Substitutions in a nanobody against a Neisseria gonorrhoeae KfrB domain-containing protein

The target is a KfrB domain-containing protein from Neisseria gonorrhoeae, and the sequence used may be just one domain of it.

Target sequence: MEAEKQRVLVLNKQHLFETEKDGKWITQAVKPAPANMKPGIYLLHTAKSPQDSVRYEGQIVFQNDSYVYQKTRQSIVTYPCPLSAPVPSVGEVV

The binder is a nanobody (VHH) of 112 residues.

Starting design: EVQLVESGGGLVQAGGSLRLSCVASGITLSIGFMAWYRQPPGNERDWVATILNTRTYYADSVKGRFTVSRDNAKNTLYLQMNSLEPEDTATYYCWDAGRKIWGQGTLVTVSS

The two are predicted to dock like this:
């Protein structure tokens, strides 16, 4: 059994949140993309929890009611965010 | 085994100040994403403030009155609360996103 794959696709100034079902990517939500967010694919399902005492810098690429996703130089880090705290905006570099 | 412990709560008159502390036991606090939440009596837990690296963020209801900060040498997260109002009465919790844990809470009661 494989975990459900999730991604953000940035294309034509749009931010598409997509999930993979039965080999097909299905768009779940579309928003305007922040101007400073590079076009491309951001594989959210590859995200890891942050390691202790490691500072991560990078752009917020997705958030929902439970998680915030930050793209670092090499990877995506996810932070649980209970109760929908909308603290970093998508596109913000932190 | 791993715990966050809040302290500094208590009874204070409106207009007063309190400083809350959140100390990690048995681990080094994450230097990434930490936050303060509060639960008013009979209500759900609400977001108050966040610190992510060096950036700080605040709910509109506390902006300008509350300040979140971190002292890594003391392994402590702080919430400085000024100009307190009765509506700030709540149990305050810290949250460590890296470890996905809540503290036990510290009660703040603001009297008119």
């Amino acid at each position: 059994m494989e975990a459900e794959k999730q991604r953000v696709l940035v294309l034509n100034k749009q931010h598409l949140f997509e999930t993979e079902k039965d080999g097909k990517w299905i768009t779940q939500a579309v928003k305007p993309a922040p101007a400073n967010m590079k076009p491309g694919i951001y594989l959210l399902h590859t995200a890891k929890s942050p390691q202790d005492s490691v500072r991560y810098e990078g752009q917020i690429v997705f958030q929902n009611d439970s998680y915030v996703y930050q793209k670092t130089r090499q990877s995506i880090v996810t932070y649980p965010c209970p109760l929908s705290a909308p603290v970093p905006s998508v596109g913000e570099v932190v | 085994e791993v715990q966050l412990v809040e302290s500094g709560g208590g009874l204070v008159q409106a207009g007063g100040s309190l400083r809350l502390s959140c100390v990690a036991s048995g681990i080094t606090l994450s230097i990434g994403f930490m936050a303060w939440y509060r639960q008013p009596p009979g209500n759900e837990r609400d977001w108050v403030a966040t610190i992510l690296n060096t950036r700080t963020y605040y709910a509109d209801s506390v902006k300008g009155r509350f300040t979140v900060s971190r002292d890594n040498a003391k392994n402590t997260l702080y919430l400085q609360m000024n100009s307190l109002e009765p509506e700030d009465t709540a149990t305050y919790y810290c949250w460590d996103a890296g470890r996905k844990i809540w503290g036990q809470g510290t009660l703040v009661t603001v009297s008119s």

The site combines the target's loop residues around P50–E57 and C81–P88 with strand residues including Y79, P80 and E92–V94. Numbering is sequential along each chain and follows no antibody scheme. All structures and binding outcomes here are computational predictions, and none comes from an experiment. Each design makes one substitution in the working design, the best so far, and is compared with it.

Design 1. What does L52→T in the binder's CDR2 do? Result: The substitution is predicted to be damaging. Leucine rests against the target's P88 and V94, while the threonine variant cannot be placed reliably. A shorter, more polar side chain probably covers this nonpolar patch less well.

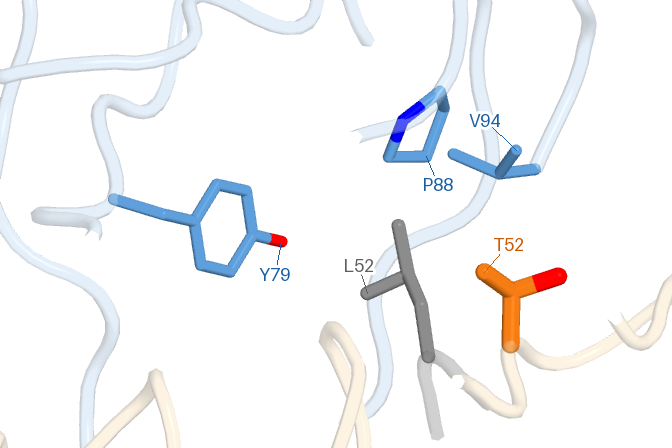
Binder substitution L52→T is shown near the target's Y79, P88 and V94, with the old side chain gray, the new one orange and target residues blue. Each close-up shows one of several predicted models, with close polar atoms joined by dashes; the discussion ignores those that don't recur across predictions.

Design 2. How does the binder fare with T54→V, also in CDR2? Result: Predicted binding is reduced. Threonine only grazes the target's R55, and the valine variant has no dependable pose. Valine has a similar shape but lacks the hydroxyl, so a polar group may be preferred beside this arginine.

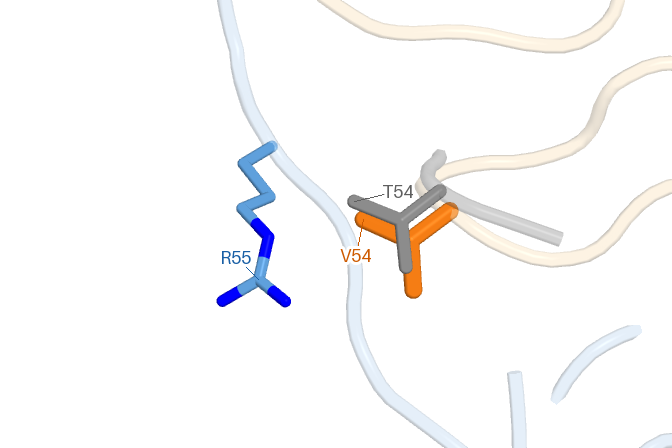
Binder substitution T54→V is shown beside the target's R55.

Design 3. What follows from L52→R in the binder? Result: Predicted binding is greatly reduced. No trustworthy model of the complex emerges. A long, charged side chain is plausibly a poor replacement for leucine against the target's P88 and V94, which offer no opposite charge.

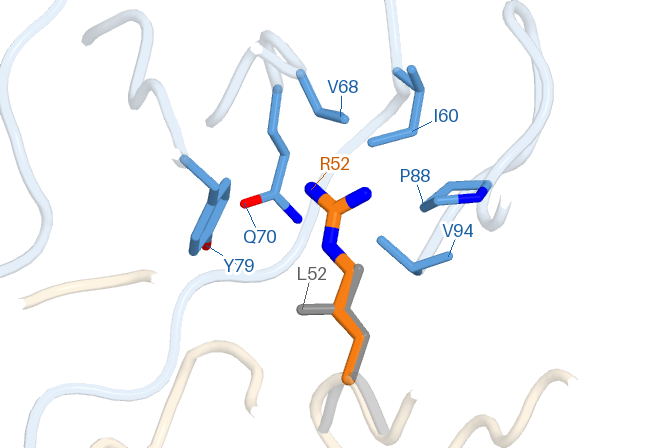
Binder substitution L52→R, laid onto the earlier design's pose, is shown with the target's I60, V68, Q70, Y79, P88 and V94.

Design 4. What is the effect of L52→P in the binder? Result: This change is predicted to be damaging, and the binding pose is uncertain. Proline is nonpolar, but it may fall short of the target's P88 and V94, which leucine reaches. It also restricts the backbone and could distort CDR2.

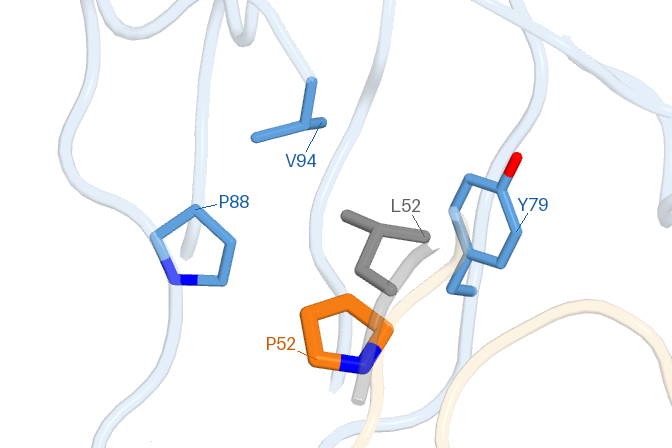
Binder substitution L52→P is shown with the target's Y79, P88 and V94.

Design 5. What happens with F33→G in the binder's CDR1? Result: The design loses predicted binding. The phenylalanine ring lies against the target's Y79 and C81, and the glycine variant has no convincing placement. Removing the side chain presumably leaves that hydrophobic surface uncovered.

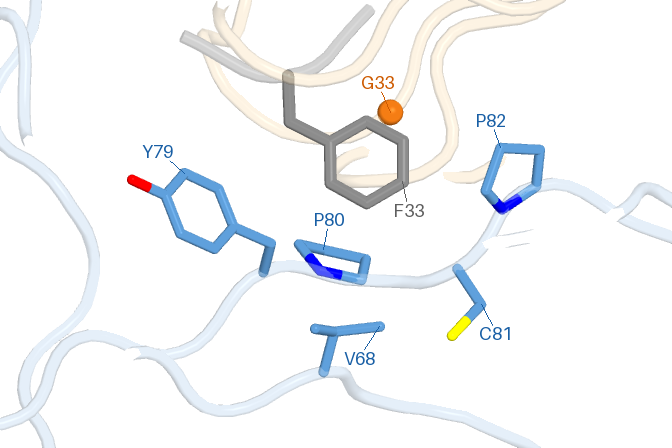
Binder substitution F33→G is shown with the target's V68 and Y79–P82.

Design 6. How does K100→P in the binder's CDR3 turn out? Result: Predicted binding is reduced. Lysine leans on the target's P80, probably through its hydrocarbon stem. The proline variant's pose is too uncertain to show whether lost contact or a stiffer loop is responsible.

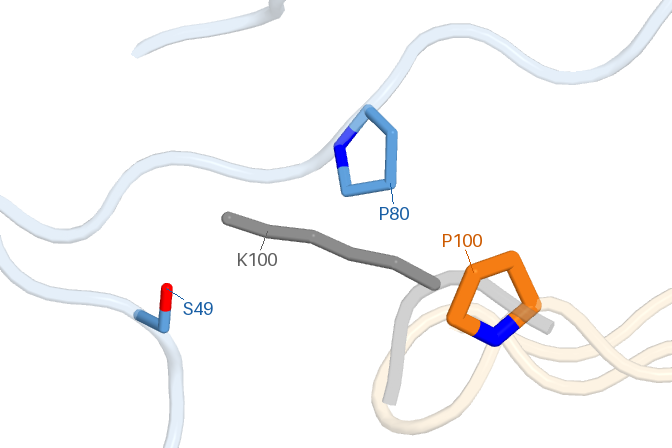
Binder substitution K100→P is shown with the target's S49 and P80.

Design 7. What does I31→F in the binder's CDR1 do? Result: The substitution is predicted to be advantageous. Both side chains touch the target's S53, V54 and R55, so new partners do not account for the gain. A broad, flat ring may cover this loop better, and aromatic rings often sit well against arginine. F31 is carried into the working design.

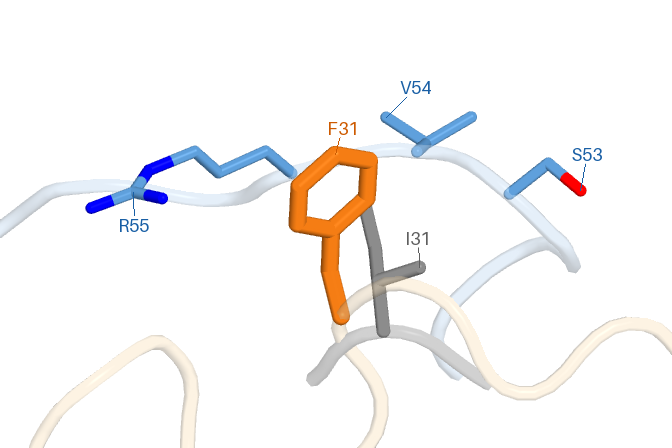
Binder substitution I31→F is shown with the target's S53, V54 and R55.

Design 8. How does the binder respond to L52→Y? Result: Predicted binding is reduced. In the working design, leucine now touches the target's Y79 and V94. Tyrosine keeps both and adds I60 and P88, while the binder's Y57 and W102 gain contact with the target's P86 and L83, respectively. These additions do not explain the loss, although the larger ring may be an awkward fit.

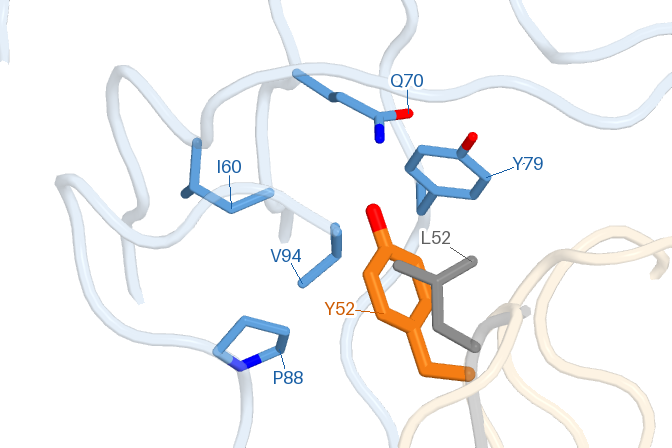
Binder substitution L52→Y is shown with the target's I60, Q70, Y79, P88 and V94.

Design 9. What comes of F33→R in the binder? Result: It is predicted to be severely damaging. Phenylalanine meets the target's Y79 and C81, whereas the arginine variant cannot be positioned with any certainty. As with glycine, the ring is gone, and burying a charge on this uncharged surface probably adds a further cost.

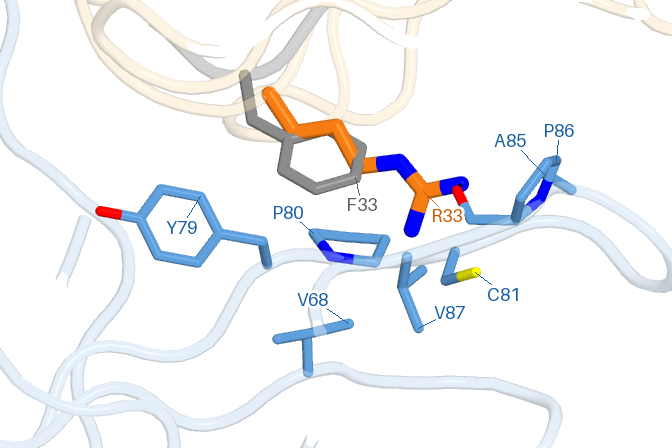
Binder substitution F33→R is shown with the target's V68, Y79–C81 and A85–V87.

Design 10. What is the effect of T54→D in the binder? Result: Predicted binding is improved. Where threonine only brushes the target's R55, aspartate forms a salt bridge with it. Together with the loss seen for valine, this suggests that the position benefits from polarity, especially a negative charge. D54 joins F31 in the working design.

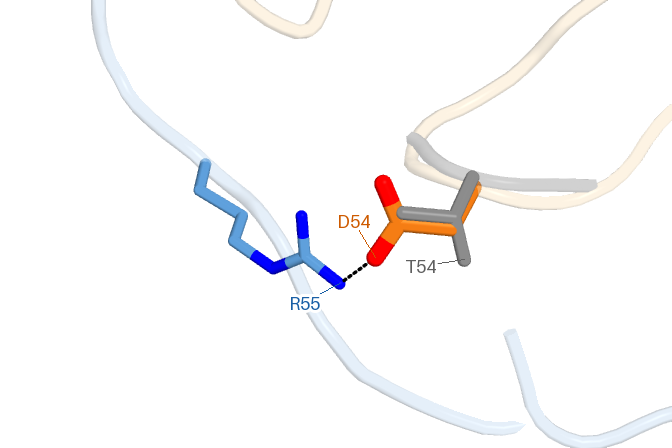
Binder substitution T54→D is shown beside the target's R55.

Design 11. What does F33→R do in a binder that now carries D54? Result: Predicted binding again drops sharply. The ring that covers the target's Y79 and C81 is removed, and no reliable pose is found. The same outcome in both backgrounds suggests a local mismatch that the added salt bridge cannot offset.

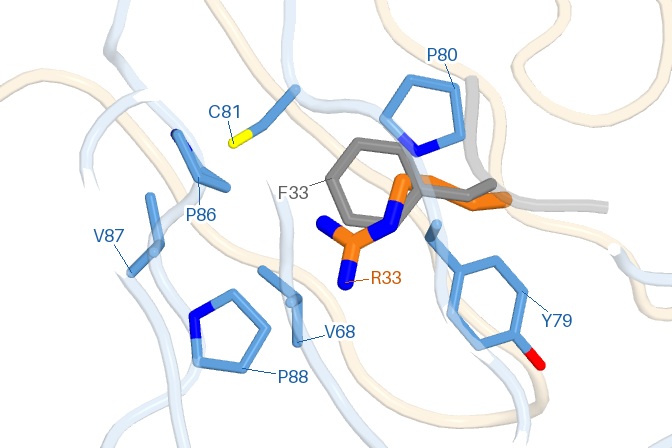
Binder substitution F33→R is shown with the target's V68, Y79–C81 and P86–P88.

Design 12. How does G98→V in the binder's CDR3 fare? Result: The substitution is predicted to be damaging. Glycine hardly reaches the target's P50, and valine makes fuller contact with it, but the binder's F31 loses touch with the target's V54. The branched side chain may shift the binder or constrain a loop that relies on glycine's flexibility.

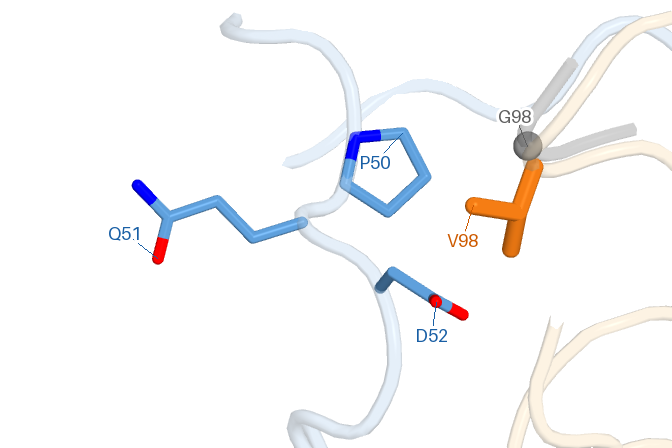
Binder substitution G98→V is shown with the target's P50, Q51 and D52.

Design 13. What follows from F31→Y in the binder? Result: The change is predicted to be tolerated, with little difference either way. Phenylalanine at this stage touches the target's V54 and R55, and tyrosine does likewise, though the binder's L52 loses contact with the target's V94. The shared ring seems to matter more than the hydroxyl. The working design keeps F31.

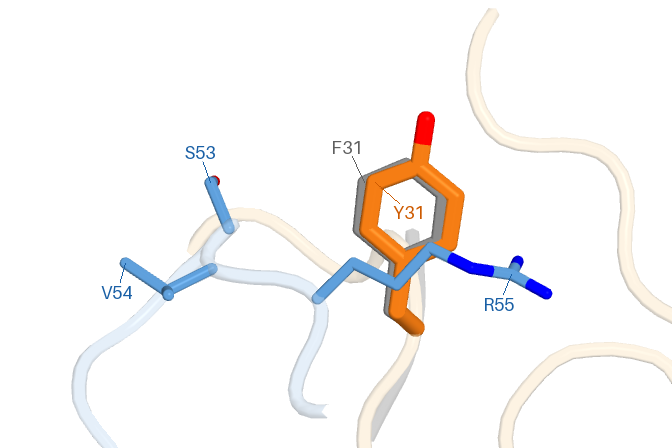
Binder substitution F31→Y is shown with the target's S53, V54 and R55.

Design 14. What happens with F31→K in the binder? Result: Predicted binding is reduced. Lysine touches the target's S53 but gives up the ring's contacts with V54 and R55. It lacks a flat face, and its positive charge may be unwelcome near the target's arginine.

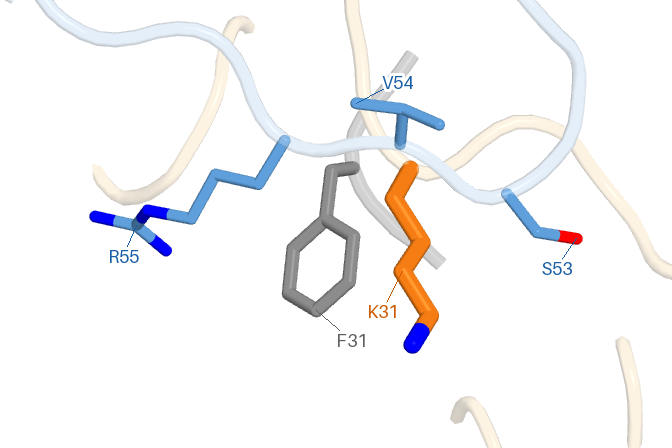
Binder substitution F31→K is shown with the target's S53, V54 and R55.

Design 15. How does R99→H in the binder's CDR3 turn out? Result: Predicted binding is essentially unchanged. Arginine forms a salt bridge with the target's D52, and histidine replaces it with a hydrogen bond to the same residue. A polar partner appears sufficient here, even without a full positive charge. R99 stays in the working design.

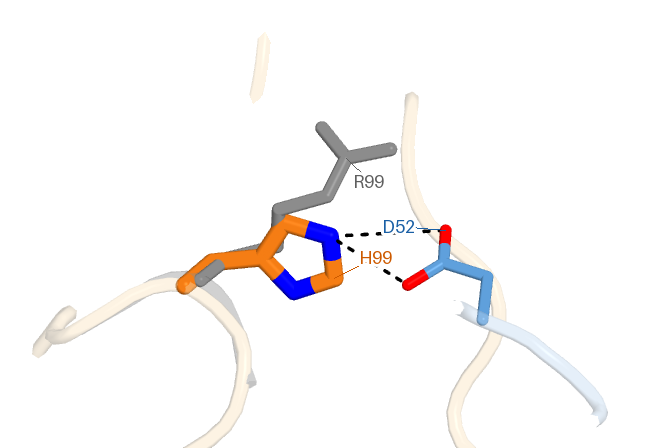
Binder substitution R99→H is shown beside the target's D52.

Design 16. What does F31→I, which restores the binder's starting residue, do? Result: This reversal is predicted to be strongly damaging. Isoleucine retains contact with the target's V54 and R55 and adds S53, while the binder's L52 regains the target's P88. The contacts do not explain so large a loss, but the outcome agrees with design 7 in favoring a ring.

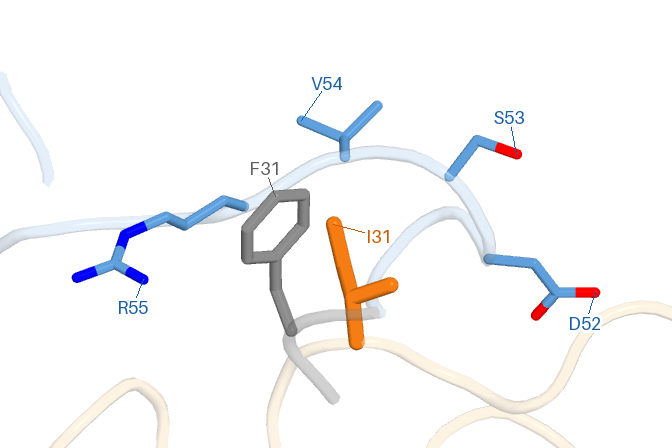
Binder substitution F31→I is shown with the target's D52–R55.

Design 17. What is the effect of F31→D in the binder? Result: Predicted binding falls. Aspartate touches the target's R55 and forms a salt bridge with it, and the binder's S30 gains contact with the target's S53. The ring's contact with the target's V54 is lost, however. Charge pairing apparently cannot replace an aromatic surface here, perhaps because the binder's D54 already supplies that arginine with a partner.

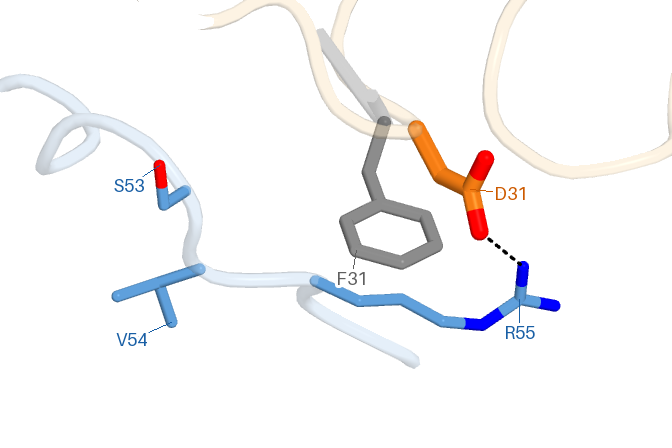
Binder substitution F31→D is shown with the target's S53, V54 and R55.

Design 18. How does the binder fare with L52→I? Result: Predicted binding is greatly reduced. Isoleucine keeps the target's V94 but trades Y79 for P88, and the binder's F33 gains contact with the target's V68. These modest shifts do not readily explain the size of the loss. Isoleucine matches leucine in size but branches closer to the backbone, so precise shape probably matters.

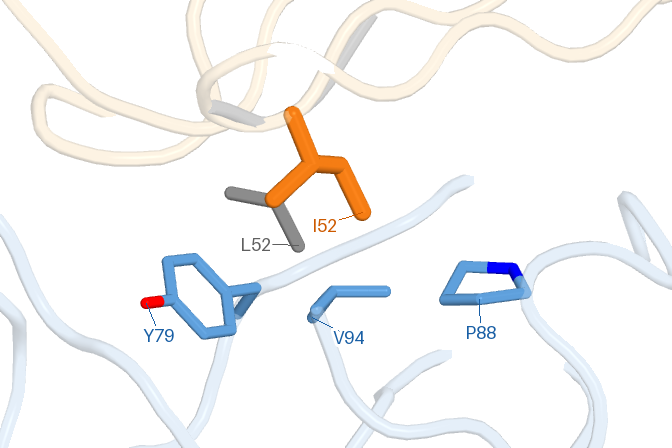
Binder substitution L52→I is shown with the target's Y79, P88 and V94.

Design 19. What comes of Y57→M in the binder's CDR2? Result: The substitution is predicted to be damaging. Tyrosine lies against the target's V87, P88 and E92 and hydrogen-bonds to E92. Methionine touches P86, V87 and P88 but loses E92. The binder's F33 gains the target's V68 and V87, while the binder's W47 loses V87 and the binder's R55 loses its hydrogen bond to the backbone of the target's V93. Tyrosine probably helps secure this polar edge of the interface.

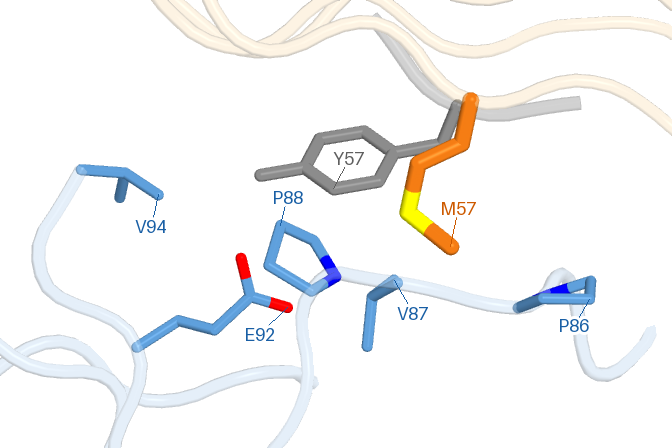
Binder substitution Y57→M is shown with the target's P86–P88, E92 and V94.

The best design overall is design 10, which carries I31→F and T54→D. Its predicted binding is much improved over the start, although the modelled interface is only moderately certain.

Final design: EVQLVESGGGLVQAGGSLRLSCVASGITLSFGFMAWYRQPPGNERDWVATILNDRTYYADSVKGRFTVSRDNAKNTLYLQMNSLEPEDTATYYCWDAGRKIWGQGTLVTVSS

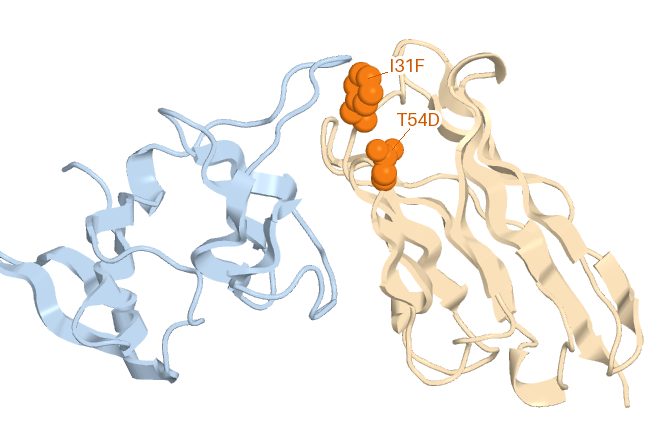
The whole final complex is shown with the target pale blue, the binder pale orange and the side chains that differ from the start as orange spheres.

At the target's V54 and R55, the predictions favor an aromatic ring at binder position 31, with phenylalanine and tyrosine about equal, and aspartate at binder position 54 to pair with the arginine. Against the target's Y79, C81 and V94, they favor the binder's F33 and L52, and leucine outperforms every replacement tried. The binder's Y57 suits the target's V87, P88 and E92 by offering both a ring and a hydroxyl. The target's D52 accepts either arginine or histidine at binder position 99.

Other modelled contacts are never varied, so their individual importance is untested. The binder's framework residues Y37, R45, W47 and W102, along with W95 in CDR3, cover much of the target's P80–V87 stretch. The binder's N53 hydrogen-bonds to the backbone of the target's Y56, and the binder's R55 forms a salt bridge with the target's E92.

On the binder, the predictions argue against arginine at 33 or 52, glycine at 33, proline at 52 or 100, valine at 54 or 98, methionine at 57, and the nonaromatic residues tried at 31. They favor side chains matched in shape and charge to their part of the target over those that merely touch more of it.